# Shaping a nanobody against a streptococcal MerR regulator

The target is a MerR family transcriptional regulator from Streptococcus.

Target sequence: MDKYTLQKHISLRIRYLRKQKKMTQWELNKKANLGINYIYNIENKNLNIKLETLEKIIIALEVAEAEFFNFLNQEADSEITKTFEQISELPISKRRKLLDAINLILETLEQ

Starting nanobody: QVQLQESGGGLVQAGGSLRLSCAASGSTVSDDDTTWYRQAPGKQREWVATMSTSGKTHYASSVEGRFTLSRDNAKNTVYLQMNSLKPEDTAVYYCNLDGLLKDYWGQGTQVTVSS

Predicted starting complex, target first:
Amino acid sequence: MDKYTLQKHISLRIRYLRKQKKMTQWELNKKANLGINYIYNIENKNLNIKLETLEKIIIALEVAEAEFFNFLNQEADSEITKTFEQISELPISKRRKLLDAINLILETLEQ
Amino acid sequence: QVQLQESGGGLVQAGGSLRLSCAASGSTVSDDDTTWYRQAPGKQREWVATMSTSGKTHYASSVEGRFTLSRDNAKNTVYLQMNSLKPEDTAVYYCNLDGLLKDYWGQGTQVTVSS
């Protein structure tokens, strides 16, 4: 069962990839040539996203469209959810290092 | 776990200065981007300034040249120095950490600038 709308999944994917690329919301906003607060509103509010705007964001994130939508090919996985919950309970410095390492592994696997 | 506490607000005359503080616990301020937002009564929350993890700063055009971000890692605190304050700067100022999985918010501190 899908817990989130497509719009919510897209907003979470934008946040994930933005953080992986080490971009602030402001930097992604600027790079995608969007109005001020647009990325903030996507990630934190129920903002309706036009396809043209999503395309600008994907381009600014410098990922292929297939890679951006890769989350649509994954089943909901309670083990992944449990792992993220366990990671969130670590001290912030350890949590960041672990998540950075996981993200680097994921980037390597995409090649 | 992550908690943010803003302080330093108050009542000040136009042309005056205030320094806001955002003290973090449960996180390290240099590990996440820190953003100040403000919200005047009846208005939408407005972006004010952002400090990246590397220390780069960005400001809204309405405050550029008057507001300055700084960070004290030993105190785990980010500061917003607000100079040449105008009545239009009157708002509740919120500190935000751009965490890995979600944003974290403080409860806000009131800044009132009288003419």

All structures here, and every gain or loss in binding, come from computation and have not been checked by experiment.

## CDR2 and the middle of CDR3

The first design, K56R+L101F, scores above the starting nanobody. In the binder's CDR2 loop, Arg56 keeps the lysine's salt bridge to target Glu27 and adds a hydrogen bond to the backbone of target Lys22, plausibly because arginine spreads its donors more widely. In CDR3, Phe101 only grazes the target, much as leucine did. Elsewhere, binder Asp98 and Asp103 pick up target Gln25, and Asp103 takes over from binder Tyr37 against target Tyr40. Neither swap can be credited separately, and both enter the current lead.

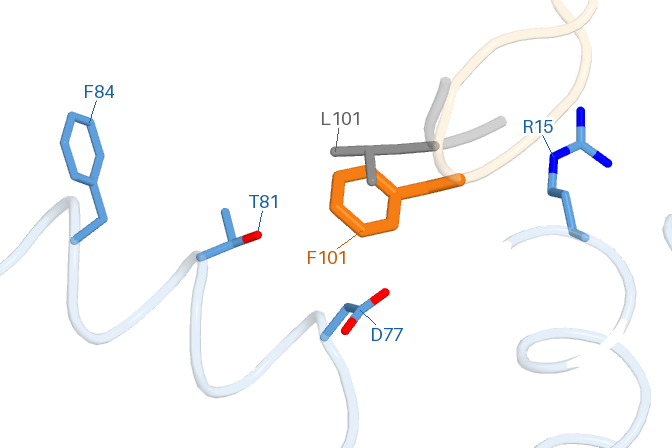
L101F near target Arg15, Asp77, Thr81 and Phe84, with the old side chain gray, the new one orange and target residues blue. In every panel, a dashed line is a polar contact in that particular model; only those that persist from model to model count as bonds in the text.

S52Y+T53D+R56S+L100V is computed to be strongly unfavorable and is dropped. The nanobody cannot be placed reliably on the target, so only the old contacts offer clues. Serine cannot replace the salt bridge from Arg56 to target Glu27, and valine has less reach than Leu100, which lies against target Lys19.

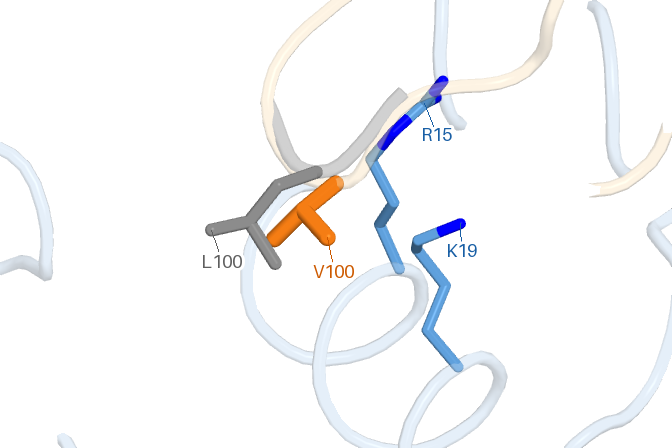
L100V overlaid on the earlier pose, with target Arg15 and Lys19.

D31P+L100D scores about level with the current lead, which stays in place. Binder position 31 has no lasting target contact as either residue. Asp100 gives up the leucine's packing against target Lys19 and only skims that residue and Arg15, suggesting that a hydrophobic side chain is not essential here.

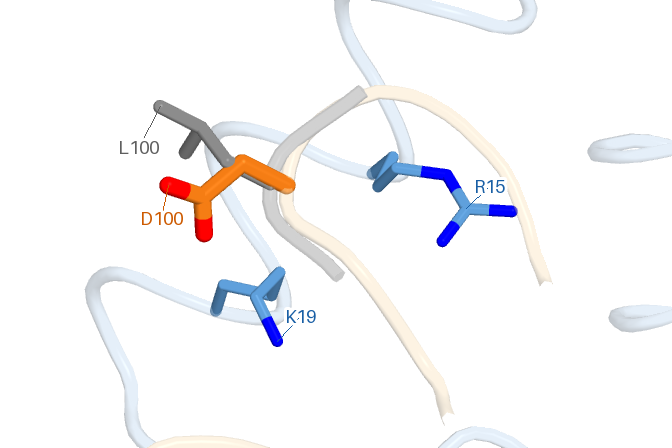
L100D beside target Arg15 and Lys19.

S54Q+G99H outperforms the current lead in silico, and both swaps carry forward. Binder Ser54 has no steady partner, whereas the longer Gln54 rests against target Lys22. His99 retains the glycine's backbone hydrogen bond to target Arg15, and binder Leu100 gains a similar bond, while binder Asp32 loses its salt bridge to target Lys19. The added contacts may outweigh that loss.

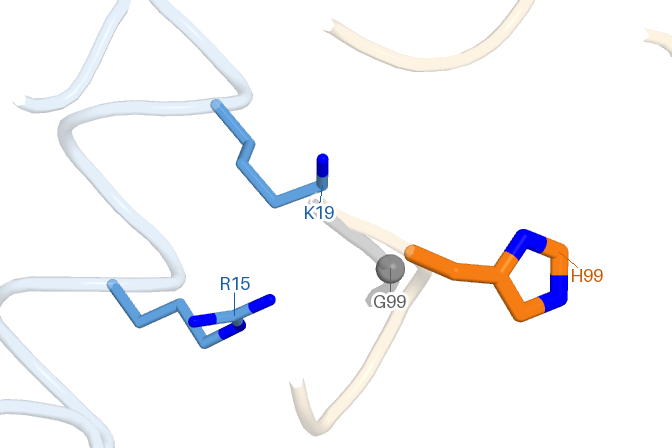
G99H with target Arg15 and Lys19.

## The loops around target Arg15, Arg18 and Thr24

S52P+H58K+F101L+D103N is expected to be a much weaker binder, and the current lead stands. No trustworthy complex emerges, but well-connected binder residues are at stake. His58 lies against target Trp26 and hydrogen-bonds to Glu27. Asp103 forms a salt bridge with target Arg15, hydrogen-bonds to Gln25 and Asn44, and sits against Tyr40. Losing the histidine ring or the aspartate charge could hurt, as could proline's constraint on the CDR2 backbone.

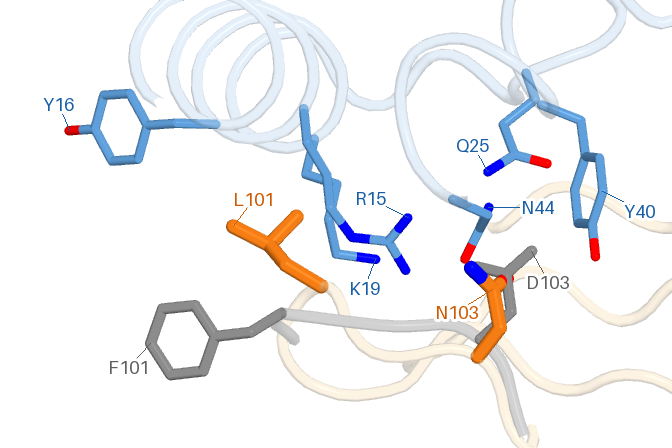
D103N+F101L superimposed on the earlier pose, near target Arg15, Gln25, Tyr40 and Asn44.

R56K+L100F+F101L+K102R scores far below the current lead and is set aside, with its binding geometry unresolved. It reverses both swaps of the first design and alters binder Leu100 and Lys102, which make backbone hydrogen bonds to target Arg15. Even swaps that preserve charge or hydrophobicity may shift a loop enough to disturb such bonds.

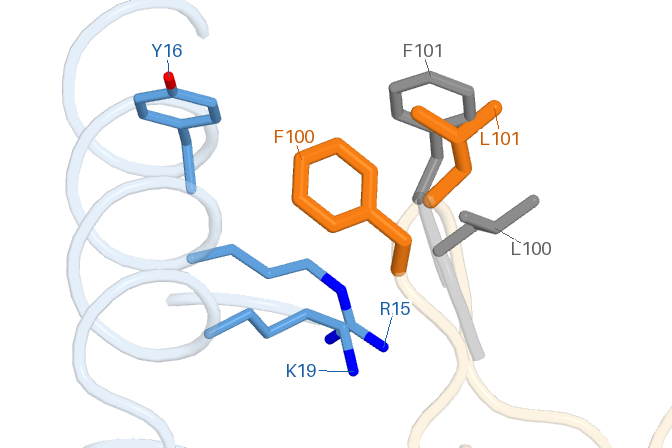
L100F+F101L placed on the earlier pose, with target Arg15, Tyr16 and Lys19.

With D33S+D103W, the nanobody underperforms badly in silico, so neither swap stays. In the current lead, CDR1's Asp33 pairs with target Arg18 and touches Thr24, while binder Asp103 pairs with target Arg15. The new complex is too uncertain to read, but removing both negative charges from this basic surface is a likely cost, and tryptophan may also be too bulky.

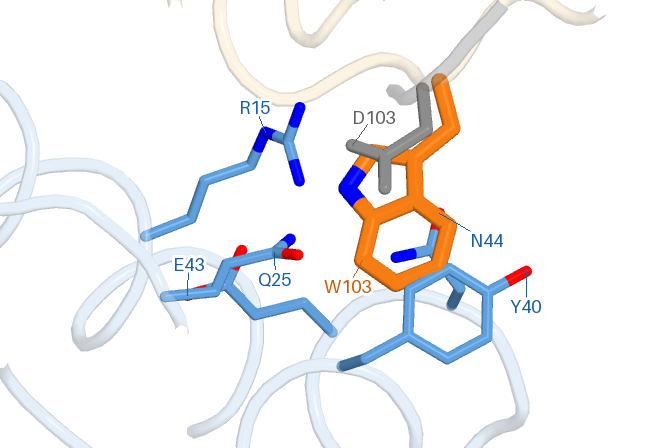
D103W overlaid on the earlier pose, among target Arg15, Gln25, Tyr40, Glu43 and Asn44.

D33V+L100S+F101I+D103Y is also computed to be highly unfavorable and is discarded. Again there is no dependable model of the bound state. The same aspartates are gone, and neither valine nor tyrosine can form a salt bridge with the target's arginines, though the other swaps may contribute.

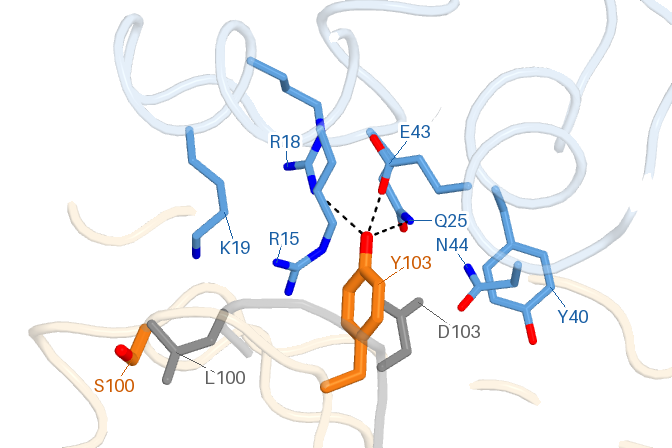
D103Y+L100S near target Arg15, Arg18, Lys19, Tyr40 and Asn44.

D33N+T50Q+L100E+D103N scores below the current lead and is not kept. Hydrogen bonds are plentiful: binder Asn33 bonds to the backbone of target Met23, Gln50 bonds to target Thr24, and Glu100 preserves the backbone bond to target Arg15. Asn103 still engages target Arg15, Gln25, Tyr40 and Asn44. What disappears is the salt bridging from positions 33 and 103, which suggests that neutral amides do not make up for the missing charges.

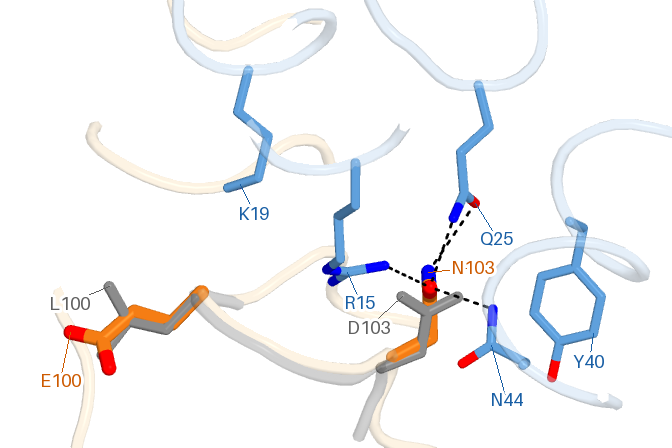
D103N+L100E with target Arg15, Lys19, Gln25, Tyr40 and Asn44.

D98E+D103T is expected to be a weaker binder, leaving the current lead unchanged. Binder Asp98 forms salt bridges with target Arg15, Arg18 and Lys19. Of these, the longer Glu98 keeps only Arg18, though it hydrogen-bonds to target Gln25 and retains a backbone bond to Lys19. Thr103 holds just the hydrogen bond to target Asn44, and binder His99 loses its backbone bond to Arg15. The placement of a charge seems to matter along with its sign.

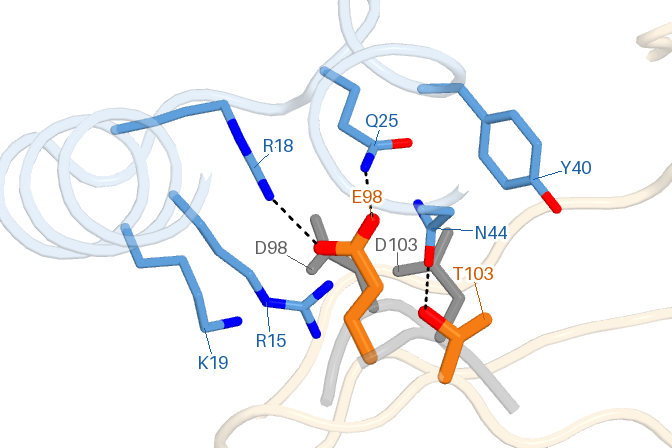
D98E+D103T among target Arg15, Arg18, Lys19, Gln25 and Asn44.

S52Y+H99W falls far below the current lead in silico and goes no further. Binder Ser52 only brushes target Thr24 and Glu27, and His99 makes a backbone bond to target Arg15, so no strong side-chain contact is obviously removed. Larger rings might crowd the interface, but without a reliable pose the contacts do not explain the result.

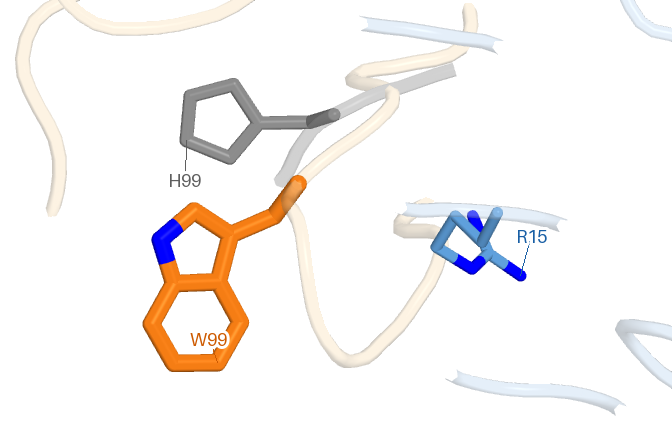
H99W beside target Arg15.

T50N+D103G is computed to be markedly unfavorable and is rejected. Binder Asn50 adds a hydrogen bond to target Thr24, but Gly103 gives up the aspartate's whole network, leaving a faint contact with target Arg15. Binder Gln54 also leaves target Lys22, and binder Lys102 loses its backbone bond to Arg15. These wider losses would fit a role for Asp103 in holding the nanobody in position.

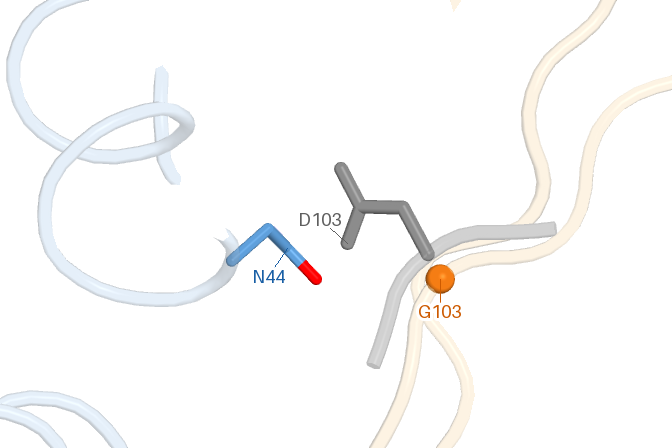
D103G near target Asn44, with the old binder overlaid on the new pose.

## The target's Tyr16 and Trp26 surfaces

T28S+D32M+H99D+L100T is expected to be a stronger binder and becomes the current lead. Thr100 trades the leucine's backbone bond to target Arg15 for packing against target Tyr16. Asp99 keeps its own backbone bond to Arg15 and brings negative charge near a basic helix, which may help. In CDR1, position 28 stays out of contact and Met32 lightly touches target Lys19. Binder Asp33 also gains a salt bridge to Lys19, and binder Thr50 now meets target Trp26. No single swap can claim the gain.

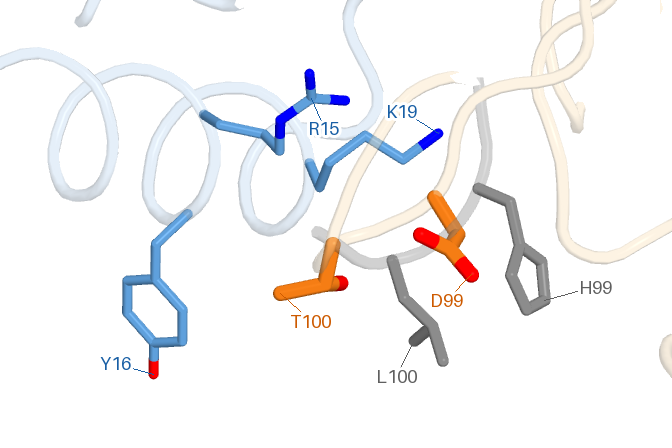
L100T+H99D with target Arg15, Tyr16 and Lys19.

T50M+M51L scores far below the current lead and is not adopted. Binder Met50 still lies against target Trp26 and also reaches Thr24, while Leu51 loses the methionine's marginal contact with Thr24. These small differences do not account for so large a drop.

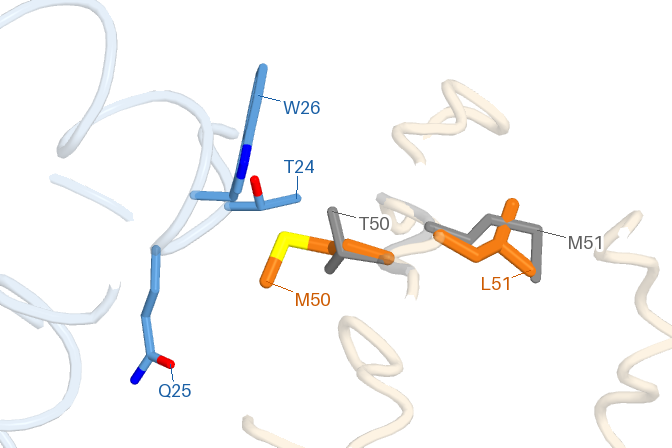
T50M+M51L near target Thr24, Gln25 and Trp26, with the old binder overlaid on the new pose.

D99V+F101R underperforms by a wide margin in silico, and the current lead holds. Locally little changes: Val99 keeps the backbone bond to target Arg15, and Arg101 grazes that residue as phenylalanine did. However, binder Thr50 leaves target Trp26, and Thr100 exchanges its packing against target Tyr16 for a backbone bond to Arg15. Removing an acid and adding a base probably also suits this positive surface poorly.

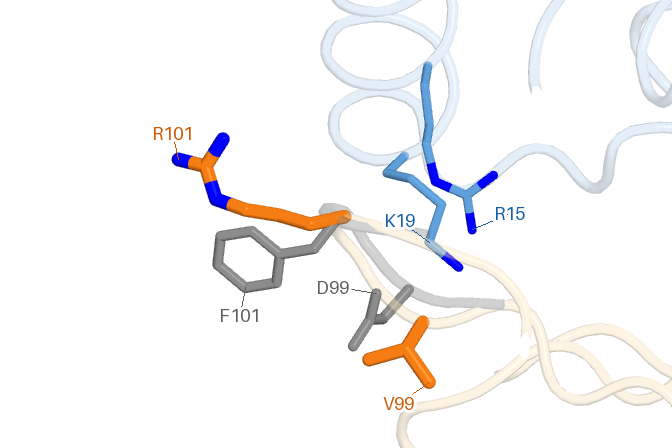
D99V+F101R beside target Arg15 and Lys19.

T50L+T53N is computed to be very unfavorable and is dropped, with no credible bound arrangement to inspect. In the current lead, binder Thr50 sits against target Trp26, while Thr53 only skims target Lys19 and Lys22. Leucine, like the glutamine, asparagine and methionine tried at position 50, is larger than threonine, so space there may be limited.

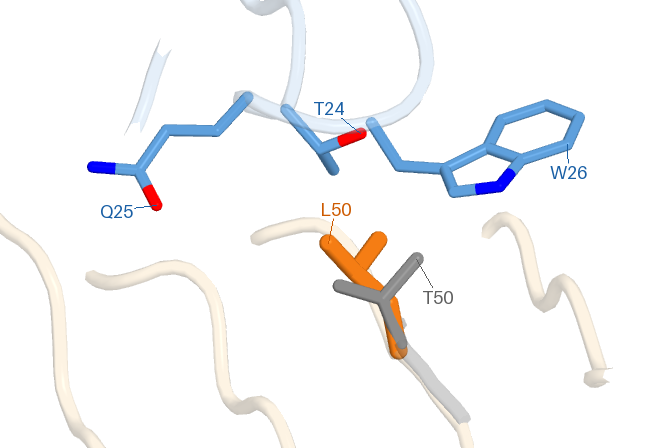
T50L superimposed on the earlier pose, with target Thr24, Gln25 and Trp26.

H58W+D99Q is expected to be a far weaker binder, so neither swap is retained. Its placement on the target is uncertain. Tryptophan may not reproduce the way binder His58 fits against target Trp26 while bonding to Glu27, and Gln99 removes a negative charge near target Arg15.

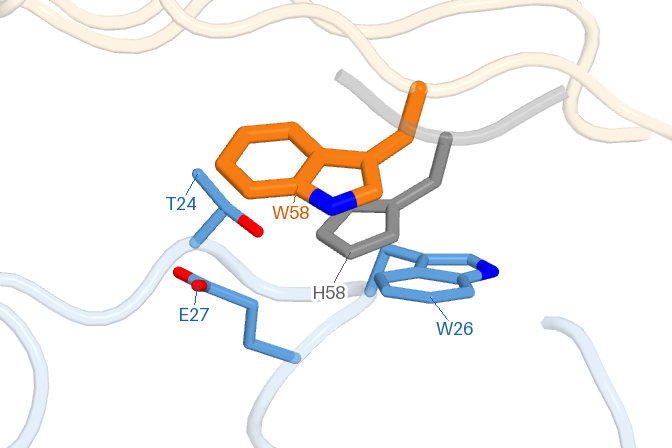
H58W with target Thr24, Trp26 and Glu27.

D33A+D99L+F101M+D103E scores far below the current lead and does not replace it. No convincing complex is predicted. Alanine cannot supply the salt bridges from binder Asp33 to target Arg18 and Lys19, and Leu99 removes another acid. Glu103 preserves charge but may be too long for the aspartate's site.

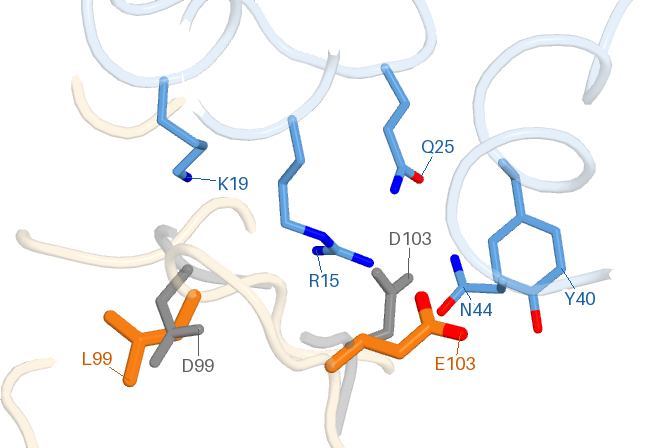
D103E+D99L overlaid on the earlier pose, near target Arg15, Lys19, Tyr40 and Asn44.

## The whole interface

The best design overall carries T28S+D32M+S54Q+K56R+G99D+L100T+L101F. It is expected to be a much stronger binder than the starting nanobody, although confidence in its modelled interface is moderate.

Final sequence: QVQLQESGGGLVQAGGSLRLSCAASGSSVSDMDTTWYRQAPGKQREWVATMSTQGRTHYASSVEGRFTLSRDNAKNTVYLQMNSLKPEDTAVYYCNLDDTFKDYWGQGTQVTVSS

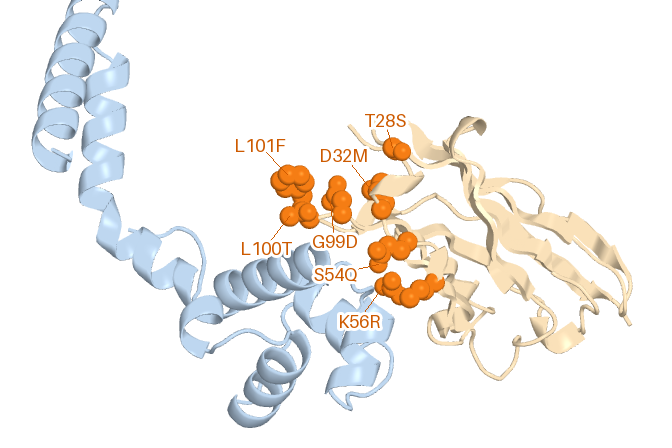
The final complex, with the target pale blue, the binder pale orange and side chains that differ from the start as orange spheres.

The predictions favor short acidic side chains facing the target's basic helix: binder Asp33 and Asp98 against target Arg18 and Lys19, and Asp103 linking target Arg15 with Gln25, Tyr40 and Asn44. Every design replacing Asp103 scores lower, though none changes it alone. Nearby, binder Asp99 and Lys102 make backbone bonds to Arg15, and a compact Thr100 meets target Tyr16.

Around target Trp26, the predictions favor a small Thr50 alongside the rings of binder Trp47 and His58, while the framework's Trp105 covers target Tyr40. Long polar side chains appear to suit binder positions 54 and 56, with glutamine reaching target Lys22 and arginine pairing with target Glu27.

The changes to avoid, judging from swaps that always come in groups, are neutralizing or lengthening the salt-bridging aspartates, adding positive charge near target Arg15, and enlarging binder positions 50, 52 or 58. In these models, well-placed charge and a close fit seem to count for more than extra hydrogen bonds.